# Recognition of a cupin protein by an antibody Fv

The target is a Cupin 2 conserved barrel domain-containing protein from the Terrabacteria group.

Target sequence: MAAVERFVIGDAKVWFQRLDQQVHLADVLDKGSGAQMSVGFGRYGKGERNPWKVTYDEALIITKGEFTVDGPDGPVTAHAGEVIYLRANTEVLYQAGEDTELVYVTYPHWLDATEKSAEADRLTEFHPA

Starting heavy (HC) and light (LC) chains, each numbered sequentially: VH: QVQLQESGPELVKPGASVKISCKASGYTFTDYETSWVKQSNGKSLEWIGIINSGTGKTNYNQKFKGKATLTVDQASSTAYMQLNSLTSEDSAVYYCVRGFGALKALDYWGQGTTLTVSS VL: DIVLTQSPSSIYASLGERVTLTCKASQDISEYINWFQQKPGKSPKTLIYRLDKLKDGVPSRFSGGGSGQDYSLTISSLEFEDIGIYYCLQILEYPYTFGGGTRLEIK

Structure prediction before any mutation:
Amino acid sequence: MAAVERFVIGDAKVWFQRLDQQVHLADVLDKGSGAQMSVGFGRYGKGERNPWKVTYDEALIITKGEFTVDGPDGPVTAHAGEVIYLRANTEVLYQAGEDTELVYVTYPHWLDATEKSAEADRLTEFHPA
Amino acid sequence: QVQLQESGPELVKPGASVKISCKASGYTFTDYETSWVKQSNGKSLEWIGIINSGTGKTNYNQKFKGKATLTVDQASSTAYMQLNSLTSEDSAVYYCVRGFGALKALDYWGQGTTLTVSS
Amino acid sequence: DIVLTQSPSSIYASLGERVTLTCKASQDISEYINWFQQKPGKSPKTLIYRLDKLKDGVPSRFSGGGSGQDYSLTISSLEFEDIGIYYCLQILEYPYTFGGGTRLEIK
Repeated sequence: MAAVERFVIGDAKVWFQRLDQQVHLADVLDKGSGAQMSVGFGRYGKGERNPWKVTYDEALIITKGEFTVDGPDGPVTAHAGEVIYLRANTEVLYQAGEDTELVYVTYPHWLDATEKSAEADRLTEFHPA
Repeated sequence: QVQLQESGPELVKPGASVKISCKASGYTFTDYETSWVKQSNGKSLEWIGIINSGTGKTNYNQKFKGKATLTVDQASSTAYMQLNSLTSEDSAVYYCVRGFGALKALDYWGQGTTLTVSS
Repeated sequence: DIVLTQSPSSIYASLGERVTLTCKASQDISEYINWFQQKPGKSPKTLIYRLDKLKDGVPSRFSGGGSGQDYSLTISSLEFEDIGIYYCLQILEYPYTFGGGTRLEIK
């Protein structure tokens, strides 16, 4: 395992789709990598929505498009080059105003944290694409 | 209690087709995937393919494309695998297995269906 | 296709011994590994998913580990009920592939 690694979205091989939506996620780092964080790529089709509750802290780095996280303090919108930060235990609605690509970084690992939480049943929304 | 109940043993002639069923209970069928696995000679395990029980989307091992067809009936919580143009090489035990895709798990196995293709 | 090689093909061990089974992948599988136990005449039973997560009802004497291409299943203290064949599975990418199995016997 290299101490310093570089990832591009084309390196992501295992994609998950939420339900039958144009909402796709691919982890490139998670618990198994030895990393302390999960790192992955996301793709949202224009107009797609994903209600979620984070049980971890999350940074979303928008690389293309327009993405909104609508939480308790109202909507926060970011475009390419901008970052949205979510604090753990926040119920949100993810929304894509345009076809969007993003990077997500979570601490702790989002799958492990979700599985150990009251939100664990929500994991059945994601399936191999 | 998660349970996968497969259809009973099949004895068929070469060239025939067979359809094996996998009745799910104890979980919301449409929330998971179903994989199918061939076990030859009581040991060798091969993954045949996967079907999303909610959408019907399939992915096949290339080795089994044209041999196997996976479908689901959501109303009866049943997955199906049809095997075509049977030969003696298709004689094996076939398992359905529940997939929890997000957790990277094949977590519950059916009891197996023994298929014997005899000339 | 990713090839999983399990070694040794058979293990003979005494009750109470610590037993380690190995699974080597032909490429990095990023810890996307499951372990199954199959007793004679029975269907497989999943023991471990996502490298080291014990499935509910699996005794705590079982543990999984490894990284990259090299993975292991450990039984901390062998019991008579642990006799059977153990398989690893990679679920990183299609087609999913199994190891050839390791047979565990009590001497």

All structures and outcomes are computed rather than measured, with each effect drawn from a comparison of predicted interfaces.

## CDR-L1 and CDR-H3

The first candidate changes HC Lys104 to Met and LC Glu31 to Tyr. The lysine rests against target Phe16, and the glutamate against target Gly32. With both mutations in place, binding is expected to increase relative to the starting design.

The methionine keeps the Phe16 contact. The tyrosine hydrogen-bonds to target Asp27 and Asp30 and lies along Asp30, Lys31 and Gly32, while LC Arg50 leaves target Leu111. Methionine plausibly suits an aromatic neighbour, and tyrosine removes a negative charge near aspartates, but their contributions cannot be separated. This candidate becomes the template, the best design so far, on which new mutations are made.

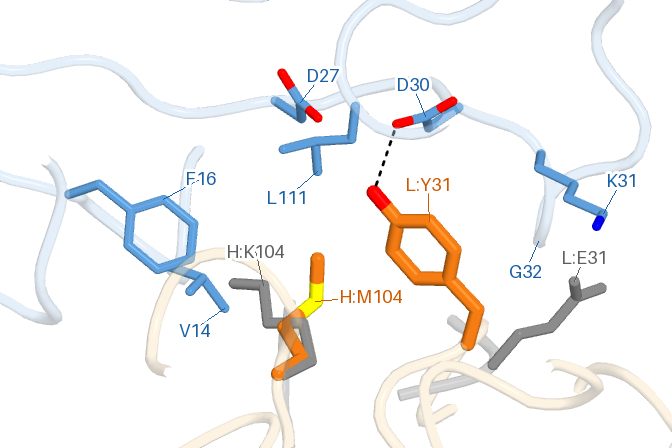
LC Glu31 to Tyr and HC Lys104 to Met near target Phe16, Asp27 and Asp30, with old side chains gray, new ones orange and target residues blue. In every panel, a dashed line is a polar contact in that particular model; a bond that most other predictions lack is treated as absent in the text.

## The surface around target Leu123 and Thr124

The next candidate changes HC Asp31, which touches target Thr124, to Asn. Predicted affinity shows no real departure from the template. Asparagine makes the same contact, suggesting that the negative charge is dispensable here. The aspartate stays.

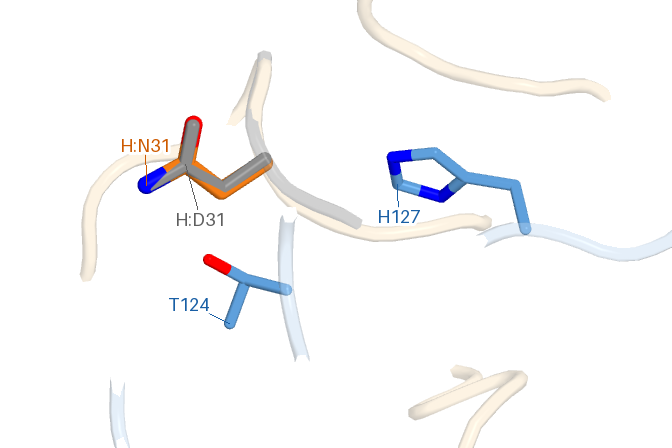
HC Asp31 to Asn, with target Thr124 and His127.

HC Phe100 to Asn is paired with LC Lys53 to Ser. The phenylalanine covers target Leu123 and Thr124; the lysine forms a salt bridge with target Asp112 but sits near the like charge of target Lys31. Next to the template, this candidate is predicted to bind about equally well.

The asparagine finds no lasting partner, while the serine and the LC Arg50 backbone hydrogen-bond to target Lys31. These bonds may offset the lost packing and salt bridge. Neither mutation is kept.

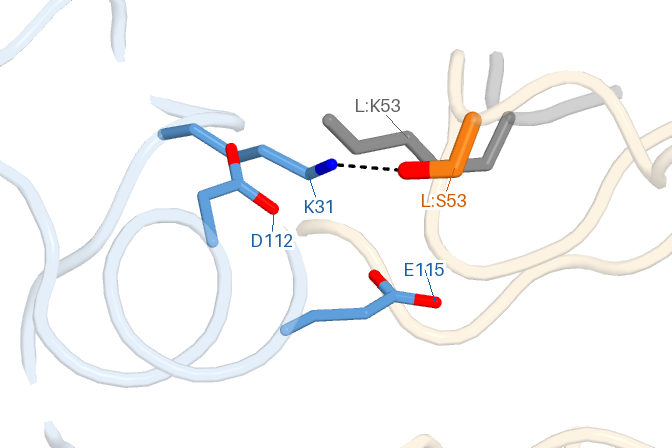
LC Lys53 to Ser, with target Lys31, Asp112 and Glu115.

HC Asp31 to Ser and HC Tyr32 to Ser replace neighbours that both touch target Thr124. Once they are made, binding is expected to fall far below that of the template.

The binder shifts, with HC Ser31 only grazing Thr124 and HC Ser32 holding no stable contact. HC Glu33 also comes away from target Pro128. The aromatic ring may help seat the loop, although this pair alone cannot assign the loss. The template stands.

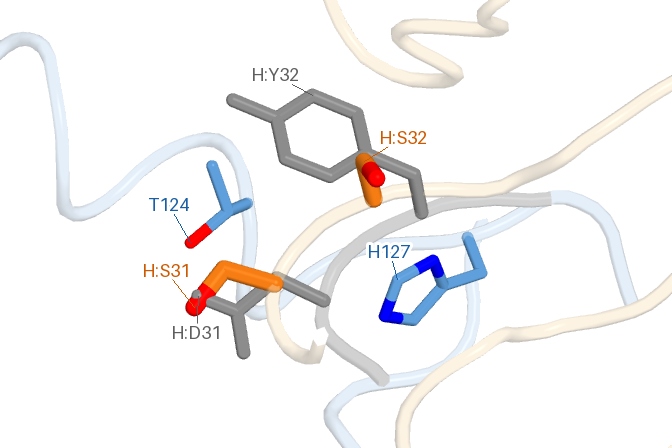
HC Asp31 to Ser and HC Tyr32 to Ser, with target Thr124 and His127.

Another candidate combines HC Phe100 to Leu with HC Ala102 to Ile. Both original residues meet target Leu123, and the phenylalanine also reaches Thr124. Modelled affinity remains about that of the template.

The leucine has no steady hold, but the isoleucine nestles among target Phe16, Trp110, Leu111, Leu123 and Phe126, with a main-chain hydrogen bond to Phe126. Filling this hydrophobic pocket may compensate for contacts lost at HC 100 and, farther off, at LC Tyr31. The pair is not adopted.

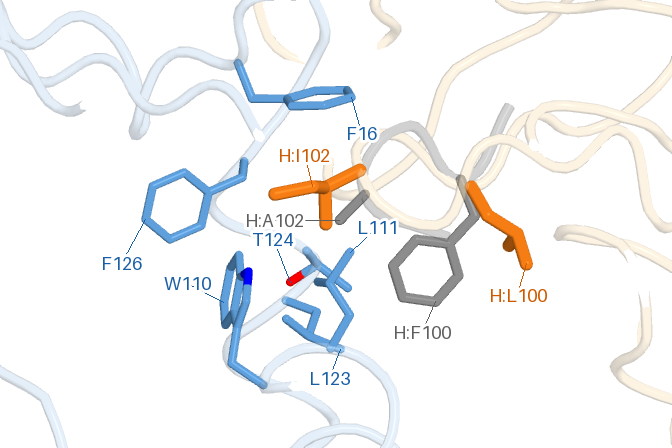
HC Ala102 to Ile and HC Phe100 to Leu, with target Phe16, Trp110, Leu123 and Phe126.

## CDR-H3 and the adjoining light-chain loops

HC Phe100 to Asp, LC Tyr31 to Asp and LC Leu92 to Phe come together. The original residues contact, respectively, target Leu123 and Thr124, the target patch around Asp27 and Asp30, and target Lys13. Compared with the template, the candidate is predicted to bind far worse.

No reliable binding geometry emerges, so new contacts cannot be described. Carboxylates beside a hydrophobic residue and an acidic patch are plausible liabilities, as is the added bulk at LC 92. All three are dropped.

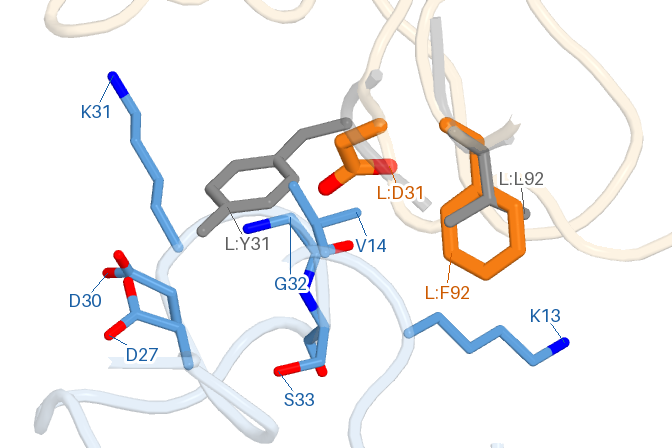
LC Tyr31 to Asp and LC Leu92 to Phe, laid onto the template's pose near target Lys13, Asp27 and Asp30.

HC Leu103, which lies against target Glu115 and Leu123, is changed to Lys. With this mutation, binding is expected to stay level with the template. Lysine preserves both contacts and adds a salt bridge to Glu115. The cost of stripping water from the charges may cancel their attraction, and the template keeps its leucine.

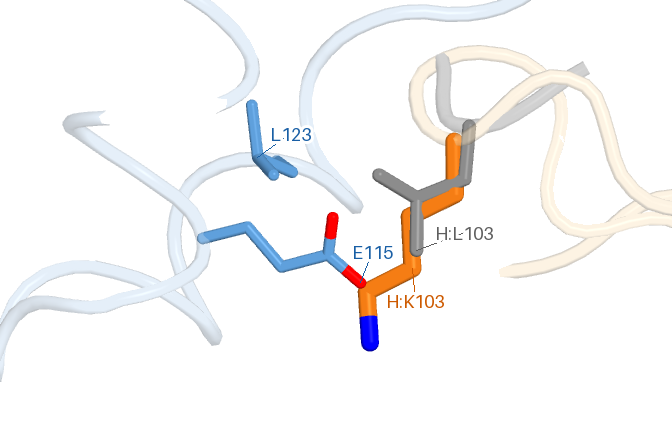
HC Leu103 to Lys, with target Glu115 and Leu123.

LC Tyr32 to Arg replaces a ring that leans on target Val14. Predicted affinity improves over the template.

The arginine hydrogen-bonds to the backbone of target Asp27, and elsewhere HC Asn59 gains a bond to the backbone of target Ala129. A long, positive hydrogen-bond donor probably suits this acidic neighbourhood, even though no salt bridge appears. LC Arg32 joins the template.

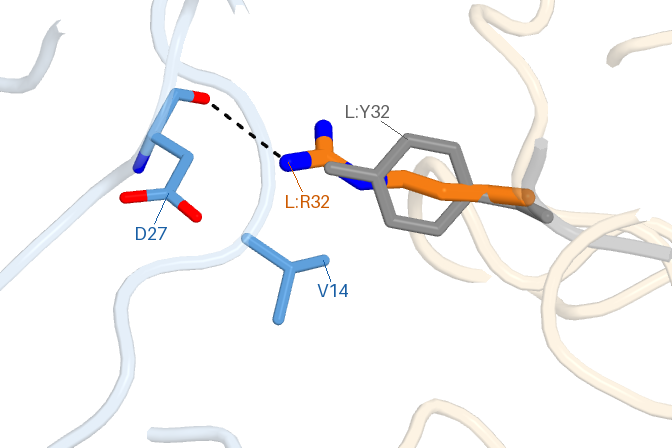
LC Tyr32 to Arg, with target Val14 and Asp27.

HC Asp31 to Trp is combined with LC Tyr96 to Ile. The aspartate touches target Thr124, whereas the tyrosine only brushes target Pro128. Next to the template, this candidate is modelled as binding worse.

Tryptophan still meets Thr124, isoleucine makes no consistent contact, and HC Thr55 loses target Asp20. The larger ring seems to find no new partner, and the tyrosine may have supported nearby loops, but the contacts leave the cause unclear. Neither mutation is retained.

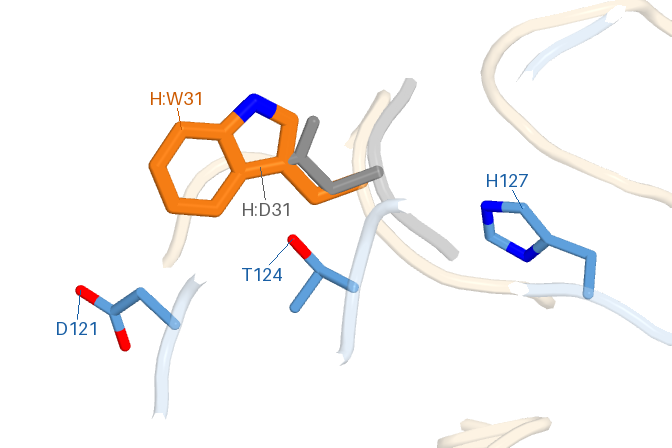
HC Asp31 to Trp, with target Asp121, Thr124 and His127.

The following candidate carries HC Leu103 to Phe, LC Arg32 to Val and LC Tyr49 to Ser. The leucine adjoins target Glu115 and Leu123, the arginine bonds to the target Asp27 backbone, and the framework tyrosine hydrogen-bonds to Glu115. Once all three change, binding is expected to decrease sharply relative to the template.

The binder can no longer be placed with confidence. Valine's side chain cannot donate a hydrogen bond, serine is probably too short to replace tyrosine, and phenylalanine may crowd its site. Any of these could contribute, and the template is unchanged.

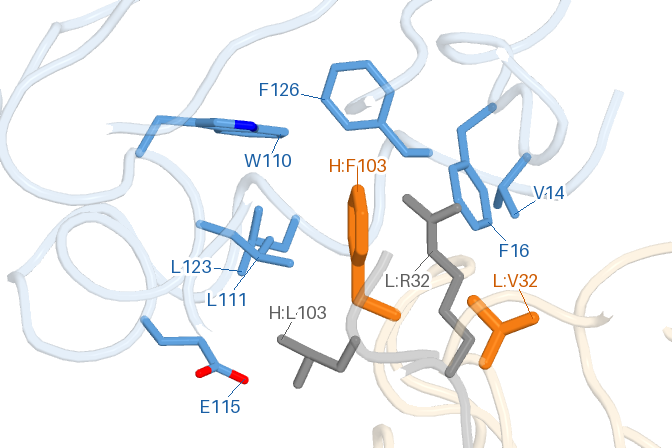
HC Leu103 to Phe and LC Arg32 to Val, with target Val14, Phe16, Glu115 and Leu123.

## The target's C-terminal segment

HC Glu33 to Asn accompanies LC Leu92 to Ser. The glutamate hydrogen-bonds to target His127 and lies against it and Pro128; the leucine contacts target Lys13. Computed affinity shows a large decline from the template.

Asparagine keeps the hydrogen bond but not the packing, serine merely skims target Val14, and HC Asn59 loses its bond to target Ala129. The shorter side chains probably loosen the fit at one or both sites. The pair is set aside.

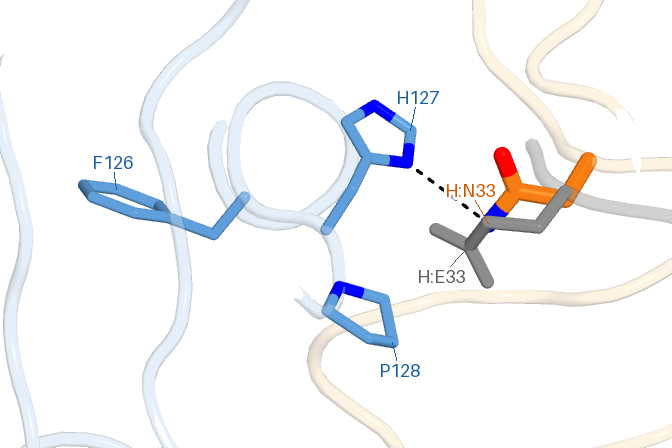
HC Glu33 to Asn, with target Phe126, His127 and Pro128.

In CDR-H2, HC Asn52 to His is tried with HC Lys57 to Glu. The asparagine sits against target His127, while the lysine lightly touches target Gln17 and Ala129. Beside the template, this candidate is predicted to bind much worse.

The new histidine still meets target His127, which the new glutamate just reaches. However, HC Glu33 loses its bond to His127 and its contact with target Pro128, and HC Asn59 releases target Ala129. The damage may therefore be indirect, through disturbed neighbours. Both mutations are discarded.

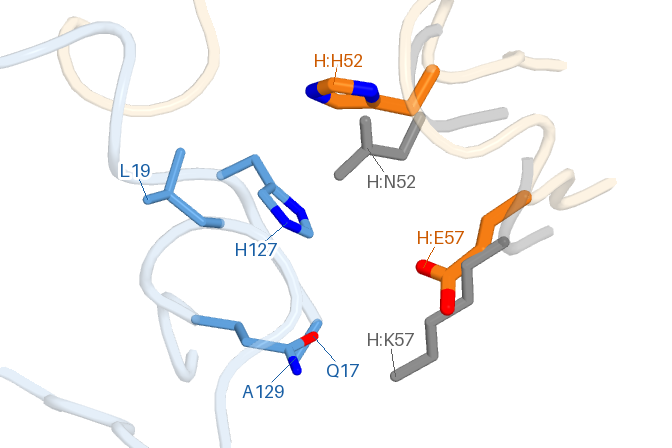
HC Asn52 to His and HC Lys57 to Glu, with target Gln17, His127 and Ala129.

Another candidate changes HC Thr55 to Ile, LC Asp52 to Glu and LC Tyr94 to Arg. The threonine touches target Asp20, and the aspartate forms a salt bridge with target Lys31. The tyrosine contacts target Val14 and hydrogen-bonds to the target Ala129 backbone. With these mutations, binding is expected to increase relative to the template.

Isoleucine keeps the Asp20 contact and arginine the Ala129 bond, while glutamate scarcely reaches Lys31. Elsewhere, HC Ala102 gains a main-chain bond to target Phe126, LC Arg32 meets target Val14, and LC Arg50 returns to target Leu111, away from the like charge of Lys31. HC Asn59 and LC Tyr31 give up their bonds to target Ala129 and Asp30. The benefit may lie in this wider settling, and no single mutation can be credited. All three enter the template.

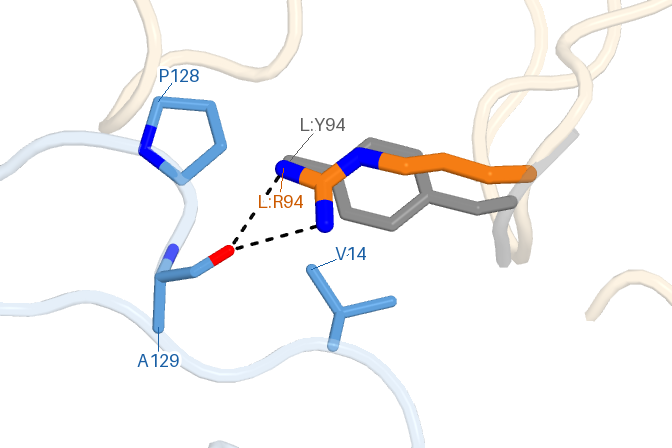
LC Tyr94 to Arg, with target Val14, Pro128 and Ala129.

## CDR-H1 beside target Thr124

HC Asp31, still against target Thr124, is changed to Glu. Predicted affinity is essentially that of the template. The longer acid makes the same contact, so extra reach appears to offer nothing, and the aspartate remains.

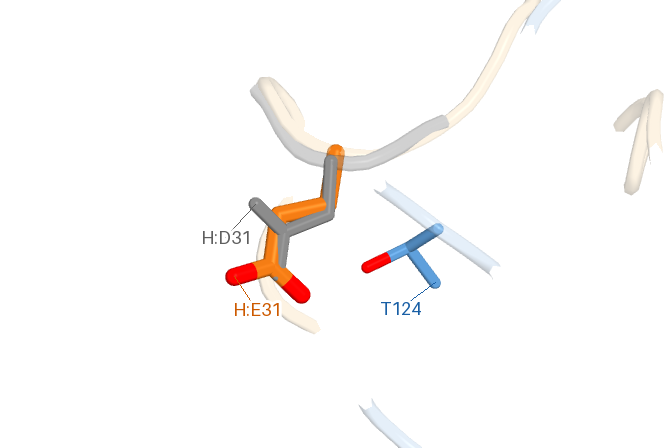
HC Asp31 to Glu, with target Thr124.

HC Asp31 to Ser alters the same neighbour of target Thr124. Next to the template, this candidate is predicted to bind about equally well. Serine maintains the contact but is not adopted. Its tolerance here suggests that the earlier double-serine loss arose from HC Tyr32 to Ser, or from the combination, although the template has since changed.

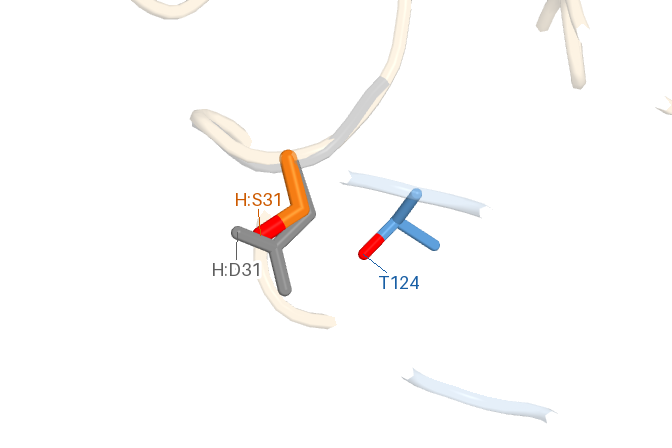
HC Asp31 to Ser, with target Thr124.

## The whole interface

The best design carries HC Thr55 to Ile, HC Lys104 to Met, LC Glu31 to Tyr, LC Tyr32 to Arg, LC Asp52 to Glu and LC Tyr94 to Arg. It is predicted to bind far better than the starting design, with a confidently modelled interface.

Final sequence: VH: QVQLQESGPELVKPGASVKISCKASGYTFTDYETSWVKQSNGKSLEWIGIINSGIGKTNYNQKFKGKATLTVDQASSTAYMQLNSLTSEDSAVYYCVRGFGALMALDYWGQGTTLTVSS VL: DIVLTQSPSSIYASLGERVTLTCKASQDISYRINWFQQKPGKSPKTLIYRLEKLKDGVPSRFSGGGSGQDYSLTISSLEFEDIGIYYCLQILERPYTFGGGTRLEIK

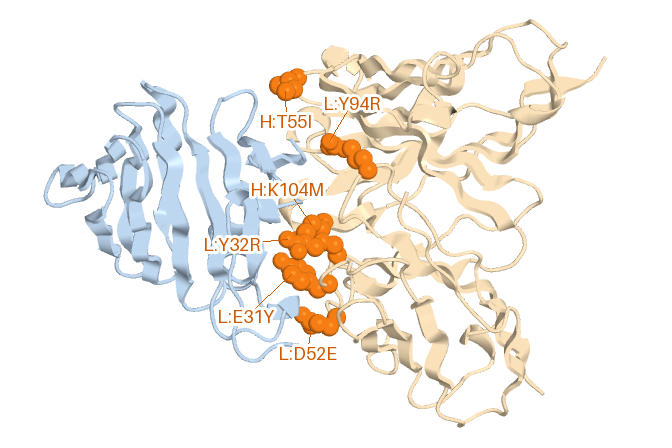
The whole final complex, with the target pale blue, the binder pale orange and side chains that differ from the start as orange spheres.

Near target Asp27 and Asp30, the predictions favor large side chains able to donate hydrogen bonds: arginine at LC 32, the only gain isolated by a single mutation, and probably tyrosine at LC 31. Against target Phe16 and Leu123 they are consistent with a hydrophobic CDR-H3, through HC Phe100, Ala102 and Met104, although the phenylalanine can go when other contacts appear. Lysine does as well as leucine at HC 103, and HC 31 accepts varied polar residues.

On the evidence of combined mutations, the predictions also favor keeping an aromatic HC Tyr32 on target Thr124, the long acid HC Glu33 and compact amide HC Asn52 at target His127, the hydroxyl of LC Tyr49 at target Glu115, and aliphatic LC Leu92 on target Lys13. They argue against shortening these side chains, disturbing the contacts around target His127, or pointing new acids at the target's acidic and hydrophobic patches.